Client: A tryptophan sits in one of the helices at this site on a bacterial DUF2442 domain-containing protein, and I have an antibody Fv designed against it.

The target: MNTLISAEAKAQEVKITNEDLIVTLIDSREIKIPLVWFPKLFHATKAQRKKFRFIGNGIGIHWPSIDEDLSVPALLRI

The starting Fv: VH: QVQLVQSGAEVKKPGASVKVSCKAFGYTFTDYAIHWVRQAPGQGLEWVGWIIPINGKTNYAQKFQGRVTMTRDTSISTAYMELSRLRSDDTAVYYCARRPFGLGGFAIWGQGTMVTVSS VL: DIQMTQSPSSVSASVGDRVTIACRASESILFYLNWYQQRPGKAPQLLIYAASLLQSGVPSRFSGSGSGTDFTLTINSLQPEDFATYYCQQSFSDPWTFGGGTKLEIK

Predicted starting complex, target first:
Amino acid sequence: MNTLISAEAKAQEVKITNEDLIVTLIDSREIKIPLVWFPKLFHATKAQRKKFRFIGNGIGIHWPSIDEDLSVPALLRI
Amino acid sequence: QVQLVQSGAEVKKPGASVKVSCKAFGYTFTDYAIHWVRQAPGQGLEWVGWIIPINGKTNYAQKFQGRVTMTRDTSISTAYMELSRLRSDDTAVYYCARRPFGLGGFAIWGQGTMVTVSS
Amino acid sequence: DIQMTQSPSSVSASVGDRVTIACRASESILFYLNWYQQRPGKAPQLLIYAASLLQSGVPSRFSGSGSGTDFTLTINSLQPEDFATYYCQQSFSDPWTFGGGTKLEIK
């Protein structure tokens, strides 16, 4: 019984294309957000974009080398 | 639980240097940038720069280029800001700050370090 | 550098009043606008991030709005503890810059 799947927005996967940040939630929903909204990611190299880690079991996505943090709940609210 | 604790107040003469420390508690130090912000007495907030603890990369406001150096010691979870060739208008409270993960700004601040530059 | 212009520089108000503080960026910062409260002798405290999102533990009488270049902090039904200095700050591009502050004083 996965009673917490809908309780908190958590990422399980992140993909960055030329145009979009795509976050797959633990309940399999995808959110697709314009990459230009995140200037540090937009201007980052392909290598910098893939150097990330999940924080709080997917509540946060952190790119230490470019000082970028994203809250998954906050992404759903903007 | 998460906190930043800074070194104590300093009194310096013009031309000297000061090094302020900022020790992190309650989180993984290398996961978050440390920013430095200062506030002259009775004035607003001024961004000095940041350091990324995992790799030591820095970025400084142009006004401080050539006078500021930010470093860290990951073994003791401590960031440092050194300001050289001090002038009287460098008198300020110097804060370190970490933002939480998310889209936001500075949620976690050190208590501030008063640096007084007087002749 | 992105300049942040805050108005008014001070405001006098009474407990129970509604106060609105404006912040304008010299170029678009999208939603990368933060609001801070600072009491004398204390570090700033984050109130609002991403233009409109309330920081954990901040009372709901605080709200933020705006995007692009024009932003507003609103305080509904002022309380005695709200008399402080308020700063806006952009986190869109380095250097991160602050507004000049708005001092909120008891009338």

Consultant: That is target W37, numbering sequentially along each chain, with no antibody scheme. The light chain leans on it, while heavy loops meet the target's acidic D67, E68 and D69. Every structure and binding outcome here comes from computational prediction, not measurement. Each design is compared with the baseline, the best so far.

Client: Heavy G102 grazes target D69, L70 and S71, and light F92 rests on target P39. What does heavy G102M + light F92Y do to binding?

Consultant: It weakens predicted binding. No reliable pose emerges, and I can't separate the effects of the two swaps.

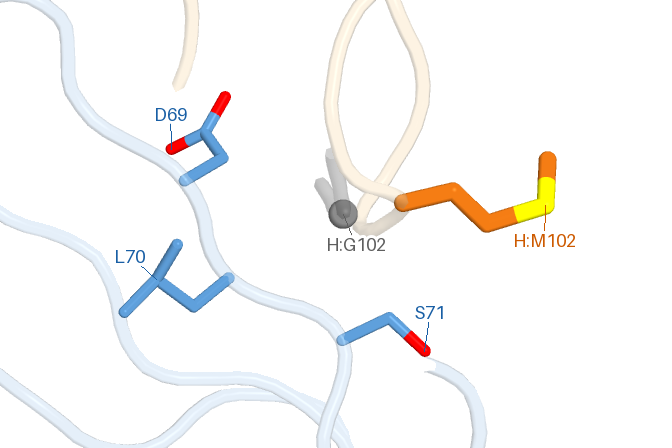
Heavy G102M beside target D69, L70 and S71, with the old residue gray, the new orange and the target blue. Throughout, dashed lines are the polar contacts of just the one model drawn; the description keeps to bonds found in a majority of the models.

Client: Heavy I52 lies against target P64 through D67, and heavy P100 brushes target D69. Is binding worse or better with heavy I52S + P100N?

Consultant: Neither; the prediction is about the same, so the baseline stays. The serine only skims target H62 and P64, and the asparagine finds no steady partner. Heavy D31 gains contact with target I55 but loses its backbone hydrogen bond to H62, so gains and losses may offset.

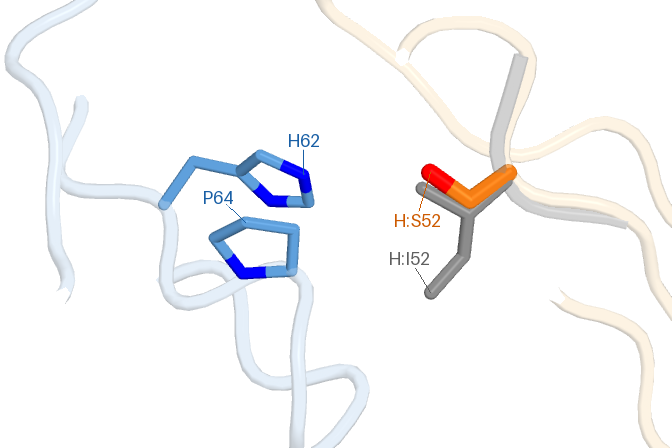
Heavy I52S near target H62 and P64, with the old binder laid onto the new pose.

Client: Light L30 touches target W37. Would you expect light L30S to bind less well?

Consultant: Yes, weaker binding is expected, with the pose uncertain. Serine is probably too small and polar to cover the tryptophan ring as leucine does.

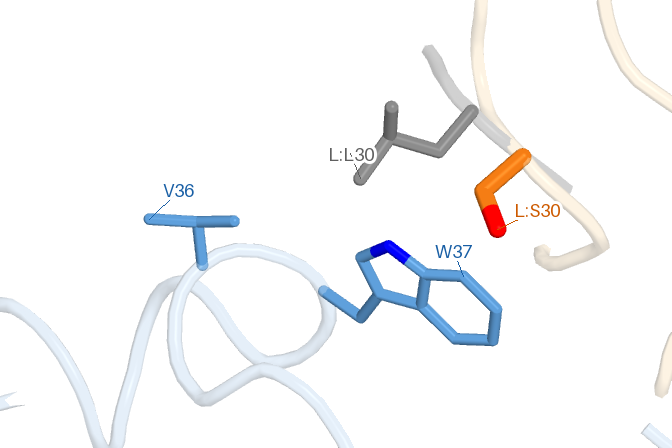
Light L30S beside target V36 and W37.

Client: Heavy A33 sits against target D67. What happens with heavy A33K + G102Y, which also replaces the glycine by target L70?

Consultant: Predicted binding weakens, with no clear placement. Lysine could complement the aspartate's charge, but both swaps add bulk, and either might crowd the interface.

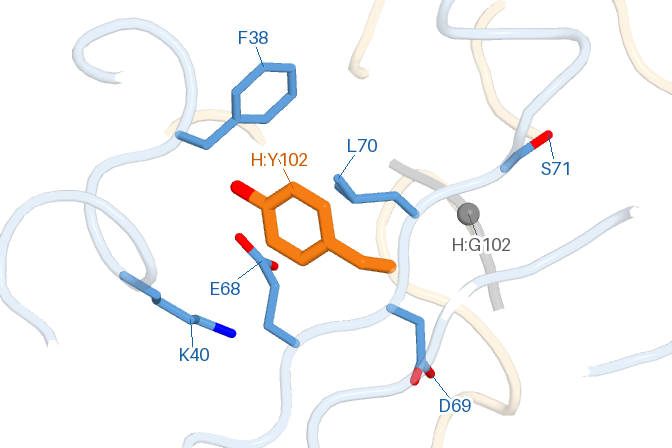
Heavy G102Y among target F38, K40 and E68 through S71.

Client: Is heavy I52N + light L30H worse or better, given the old contacts with target P64 through D67 and W37, respectively?

Consultant: Worse, by prediction, and the new contacts are unresolved. Two hydrophobic residues turn more polar together, so either could be responsible.

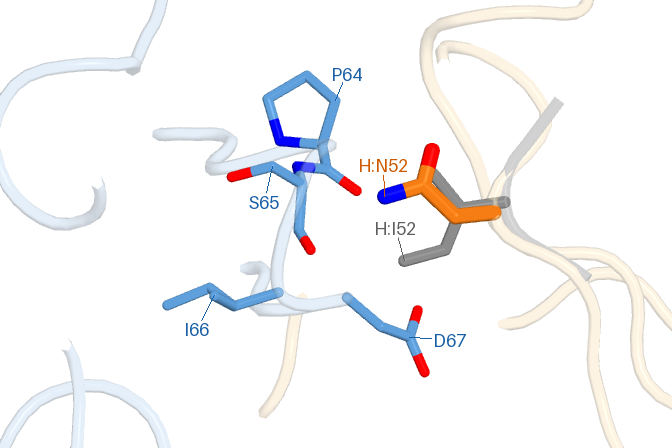
Heavy I52N laid onto the earlier pose, beside target P64 through D67.

Client: Would you anticipate weaker binding from heavy G102I alone, where glycine skims target D69 through S71?

Consultant: Yes, weaker binding is predicted, without a dependable pose. The loop may need glycine's small size or backbone freedom, and branched isoleucine offers neither.

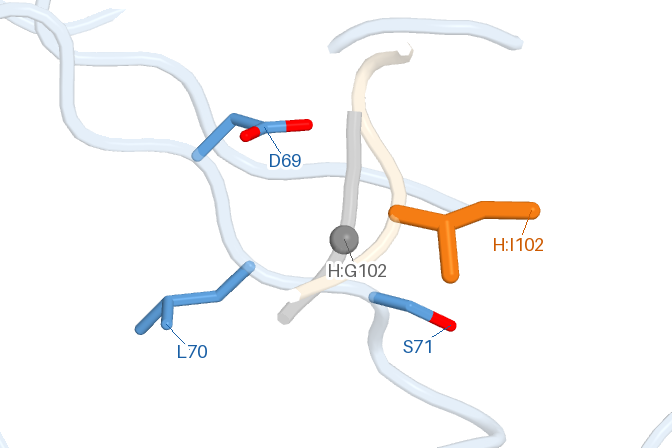
Heavy G102I beside target D69, L70 and S71.

Client: Heavy R99 forms salt bridges with target E68 and D69 and hydrogen-bonds to D67's backbone, but lies near the target's positive K40. What does heavy R99N do?

Consultant: It lowers predicted binding and leaves the pose in doubt. Short, neutral asparagine removes the possible repulsion but also the salt bridges, apparently a poor trade.

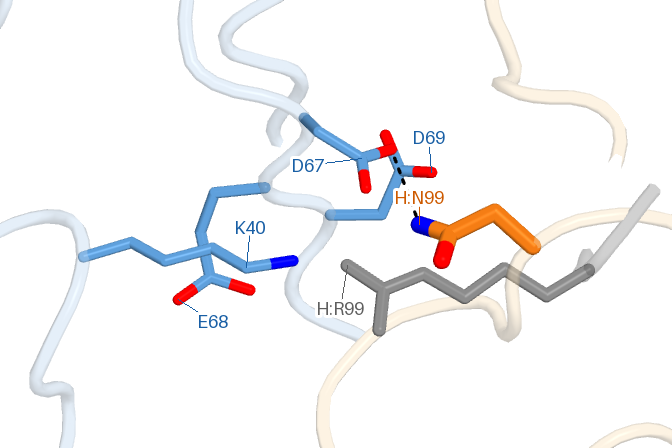
Heavy R99N with target K40, D67, E68 and D69.

Client: Heavy D31 pairs with target R53, and its backbone hydrogen-bonds to target H62. Is heavy D31Q + R99L, also replacing that arginine by the acids, worse or better?

Consultant: Neither; modelled binding holds steady, and the swaps aren't kept. Glutamine retains the backbone bond and touches target P64, while leucine makes no lasting contact. Heavy A33 gains a backbone hydrogen bond to target D67, and heavy F101 shifts from target I55 and G60 to K40 and E68. That rearrangement may compensate for the lost salt bridges.

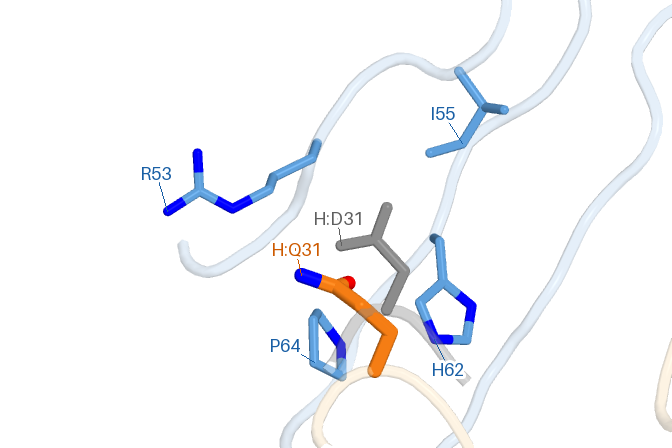
Heavy D31Q with target R53, I55, H62 and P64.

Client: Should heavy I52N alone, at the contact with target P64 through D67, bind less well than the baseline?

Consultant: Yes, that is the prediction, with no settled pose, so it hurts even without light L30H. Lost packing can't be the whole explanation, since serine is tolerated here alongside heavy P100N.

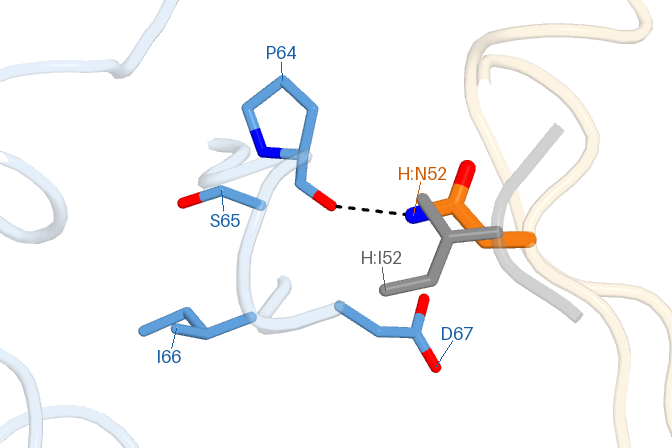
Heavy I52N beside target P64, S65, I66 and D67.

Client: What does heavy R99D do, reversing the charge that pairs with target E68 and D69?

Consultant: It weakens computed binding. The placement is unreliable, but an aspartate facing those acids would plausibly be repelled.

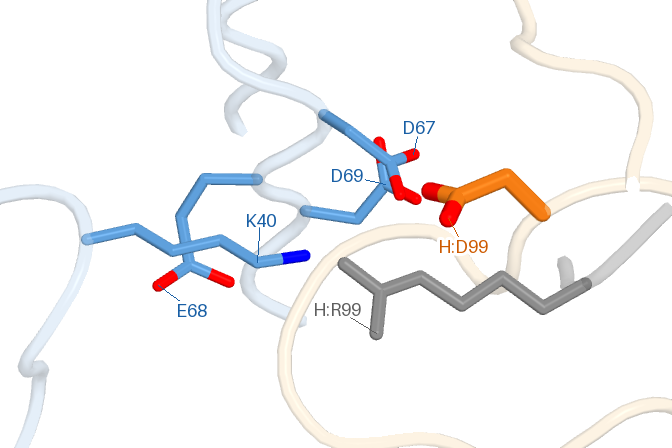
Heavy R99D laid onto the earlier pose, near target K40 and D67 through E68 and D69.

Client: Light Y49, in the framework, just reaches target A74 and R77. Is heavy R99N + light Y49M, changing that and the salt-bridging arginine, worse or better?

Consultant: Worse in the prediction, with no trustworthy pose. Heavy R99N already loses ground alone, and the methionine doesn't rescue it.

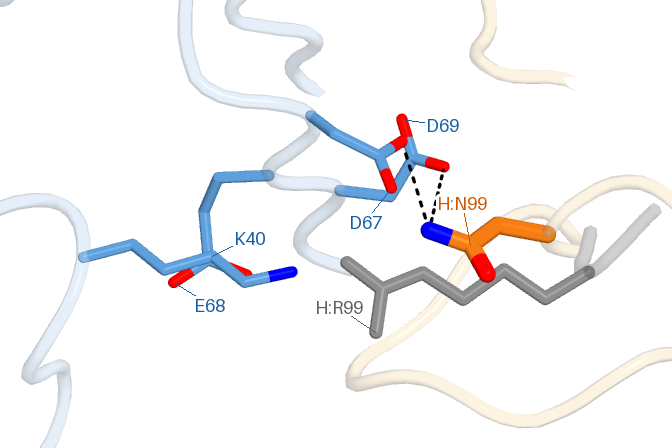
Heavy R99N near target K40 and D67 through D69.

Client: Would you expect heavy R99Q, at the same contact with the target's acids, to bind less well?

Consultant: Yes, weaker binding is expected, and the contacts are uncertain. Glutamine reaches farther than asparagine, but presumably nothing makes up for the missing charge here.

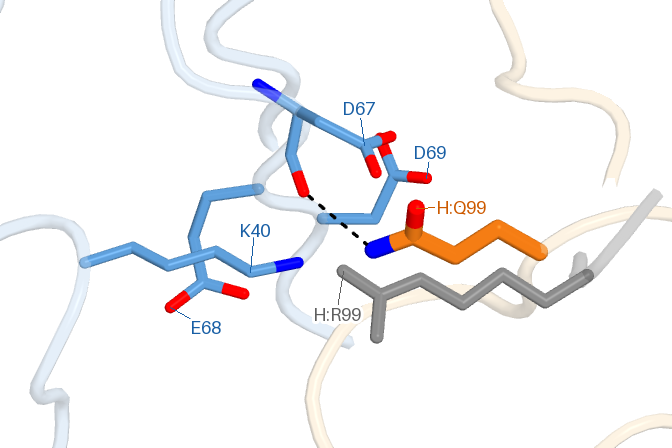
Heavy R99Q near target K40 and D67 through D69.

Client: Between them, heavy R99 and G102 border target D67 through S71. What does heavy R99H + G102H do?

Consultant: Predicted binding falls, and no firm pose results. Histidine is mostly uncharged at neutral pH and much larger than glycine, so either swap could contribute.

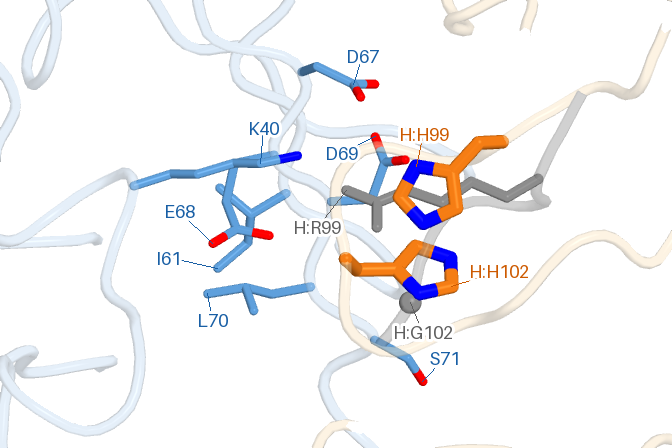
Heavy R99H + G102H laid onto the earlier pose, near target K40, I61 and D67 through S71.

Client: Heavy F101 lies across target I55, I59, G60 and D69. Is binding worse or better with heavy F101L?

Consultant: Worse, as modelled. There is no convincing pose to inspect, but leucine may cover that surface less fully than a flat ring.

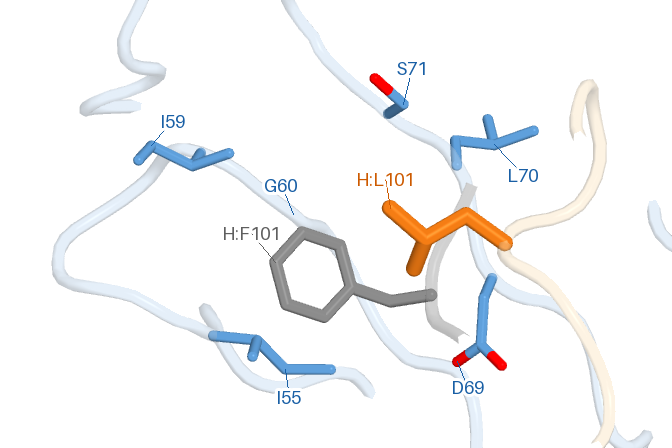
Heavy F101L with target I55, I59, G60 and D69 through S71.

Client: Heavy L103 nestles among target F38, L70, A74 and I78. Would you anticipate weaker binding with heavy L103R?

Consultant: Yes, it is predicted to weaken, with the pose unresolved. Burying a charge among those hydrophobic side chains is likely costly.

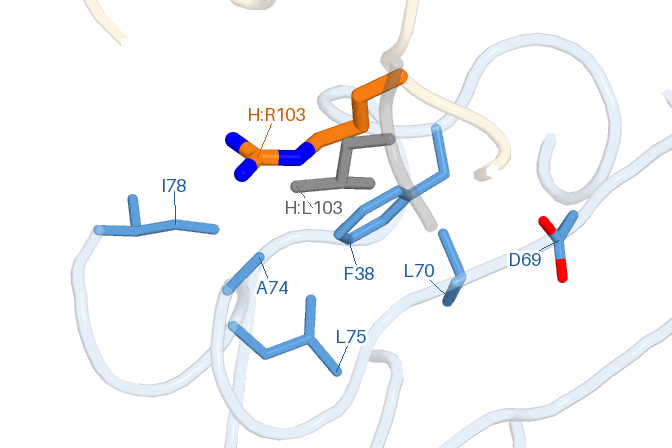
Heavy L103R among target F38, L70, A74, L75 and I78.

Client: What does heavy L103F do, where leucine meets that same patch?

Consultant: It strengthens predicted binding and becomes the baseline. Phenylalanine keeps leucine's partners and also reaches target L75, suggesting a fuller fit. Backbone hydrogen bonds also appear from heavy A33 to target D67 and from heavy G102 to target D69.

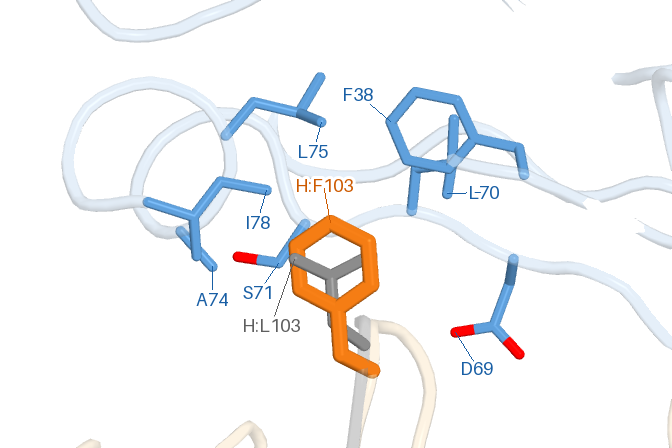
Heavy L103F among target F38, L70, A74, L75 and I78.

Client: In this baseline, heavy P100 grazes target D69 and light L53 rests on target R77. Is heavy P100R + light L53F worse or better?

Consultant: Far better in the prediction, and both swaps carry forward. The phenylalanine spans target A74, R77 and I78, while the arginine still only brushes target D69. Broader packing may help, as may positive charge near the acids, but neither swap is tested alone.

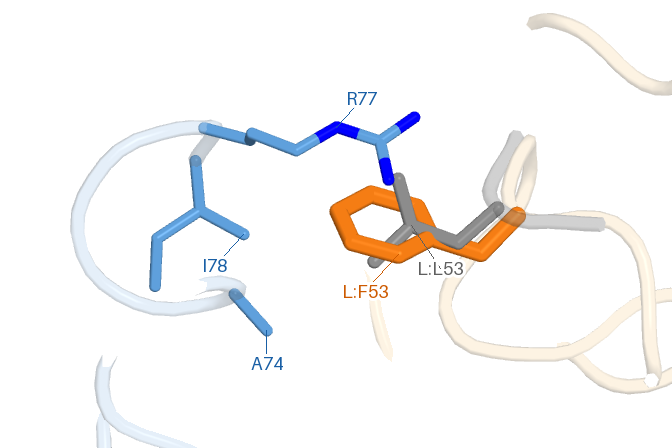
Light L53F beside target A74, R77 and I78.

Client: Heavy F101 now touches target S71 as well as I55, I59, G60 and D69. Would you expect heavy F101L to bind less well than this baseline?

Consultant: Yes, weaker binding is expected, so phenylalanine stays. Leucine makes only glancing contact with target I55 and D69, which suggests the ring's breadth matters. Heavy R99 also trades its salt bridges with target D67 and D69 for one with E68 and a hydrogen bond to D69's backbone.

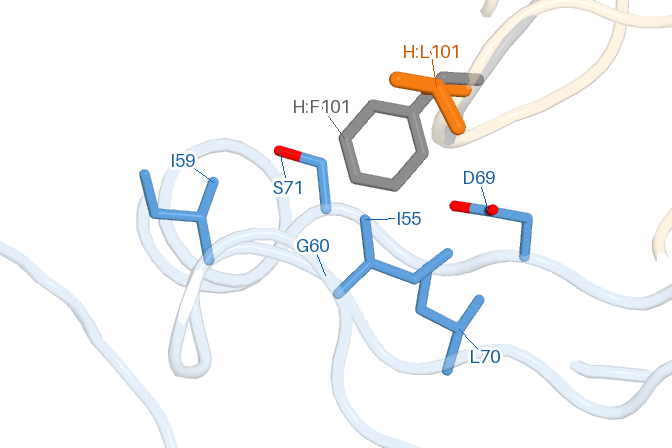
Heavy F101L beside target I55, I59, G60 and D69 through S71.

Client: Which design is best overall?

Consultant: Heavy P100R + heavy L103F + light L53F. Its predicted binding is far better than the start's, though confidence in the interface is moderate.

Its sequence: VH: QVQLVQSGAEVKKPGASVKVSCKAFGYTFTDYAIHWVRQAPGQGLEWVGWIIPINGKTNYAQKFQGRVTMTRDTSISTAYMELSRLRSDDTAVYYCARRRFGFGGFAIWGQGTMVTVSS VL: DIQMTQSPSSVSASVGDRVTIACRASESILFYLNWYQQRPGKAPQLLIYAASFLQSGVPSRFSGSGSGTDFTLTINSLQPEDFATYYCQQSFSDPWTFGGGTKLEIK

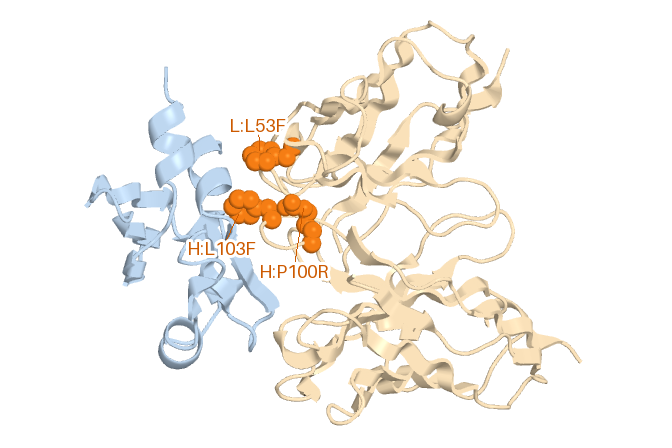
The final complex, with the target pale blue, the binder pale orange and side chains that differ from the start as orange spheres.

Client: So what does this target want from a binder?

Consultant: The predictions favor aromatic rings on its hydrophobic surfaces: heavy F101 over target I55, I59 and G60, and heavy F103 among target F38, L70 and L75. Light F53, over target A74, R77 and I78, is favored in combination with heavy R100. Around target W37 and P39, the best design keeps light L30, Y32 and F92.

At the target's acidic stretch, they favor keeping heavy R99, although leucine is tolerated there with heavy D31Q, and keeping heavy G102, since every design replacing it fares worse. They argue against an acid or amide at heavy 99, leucine at heavy 101, arginine at heavy 103, asparagine at heavy 52 and serine at light 30.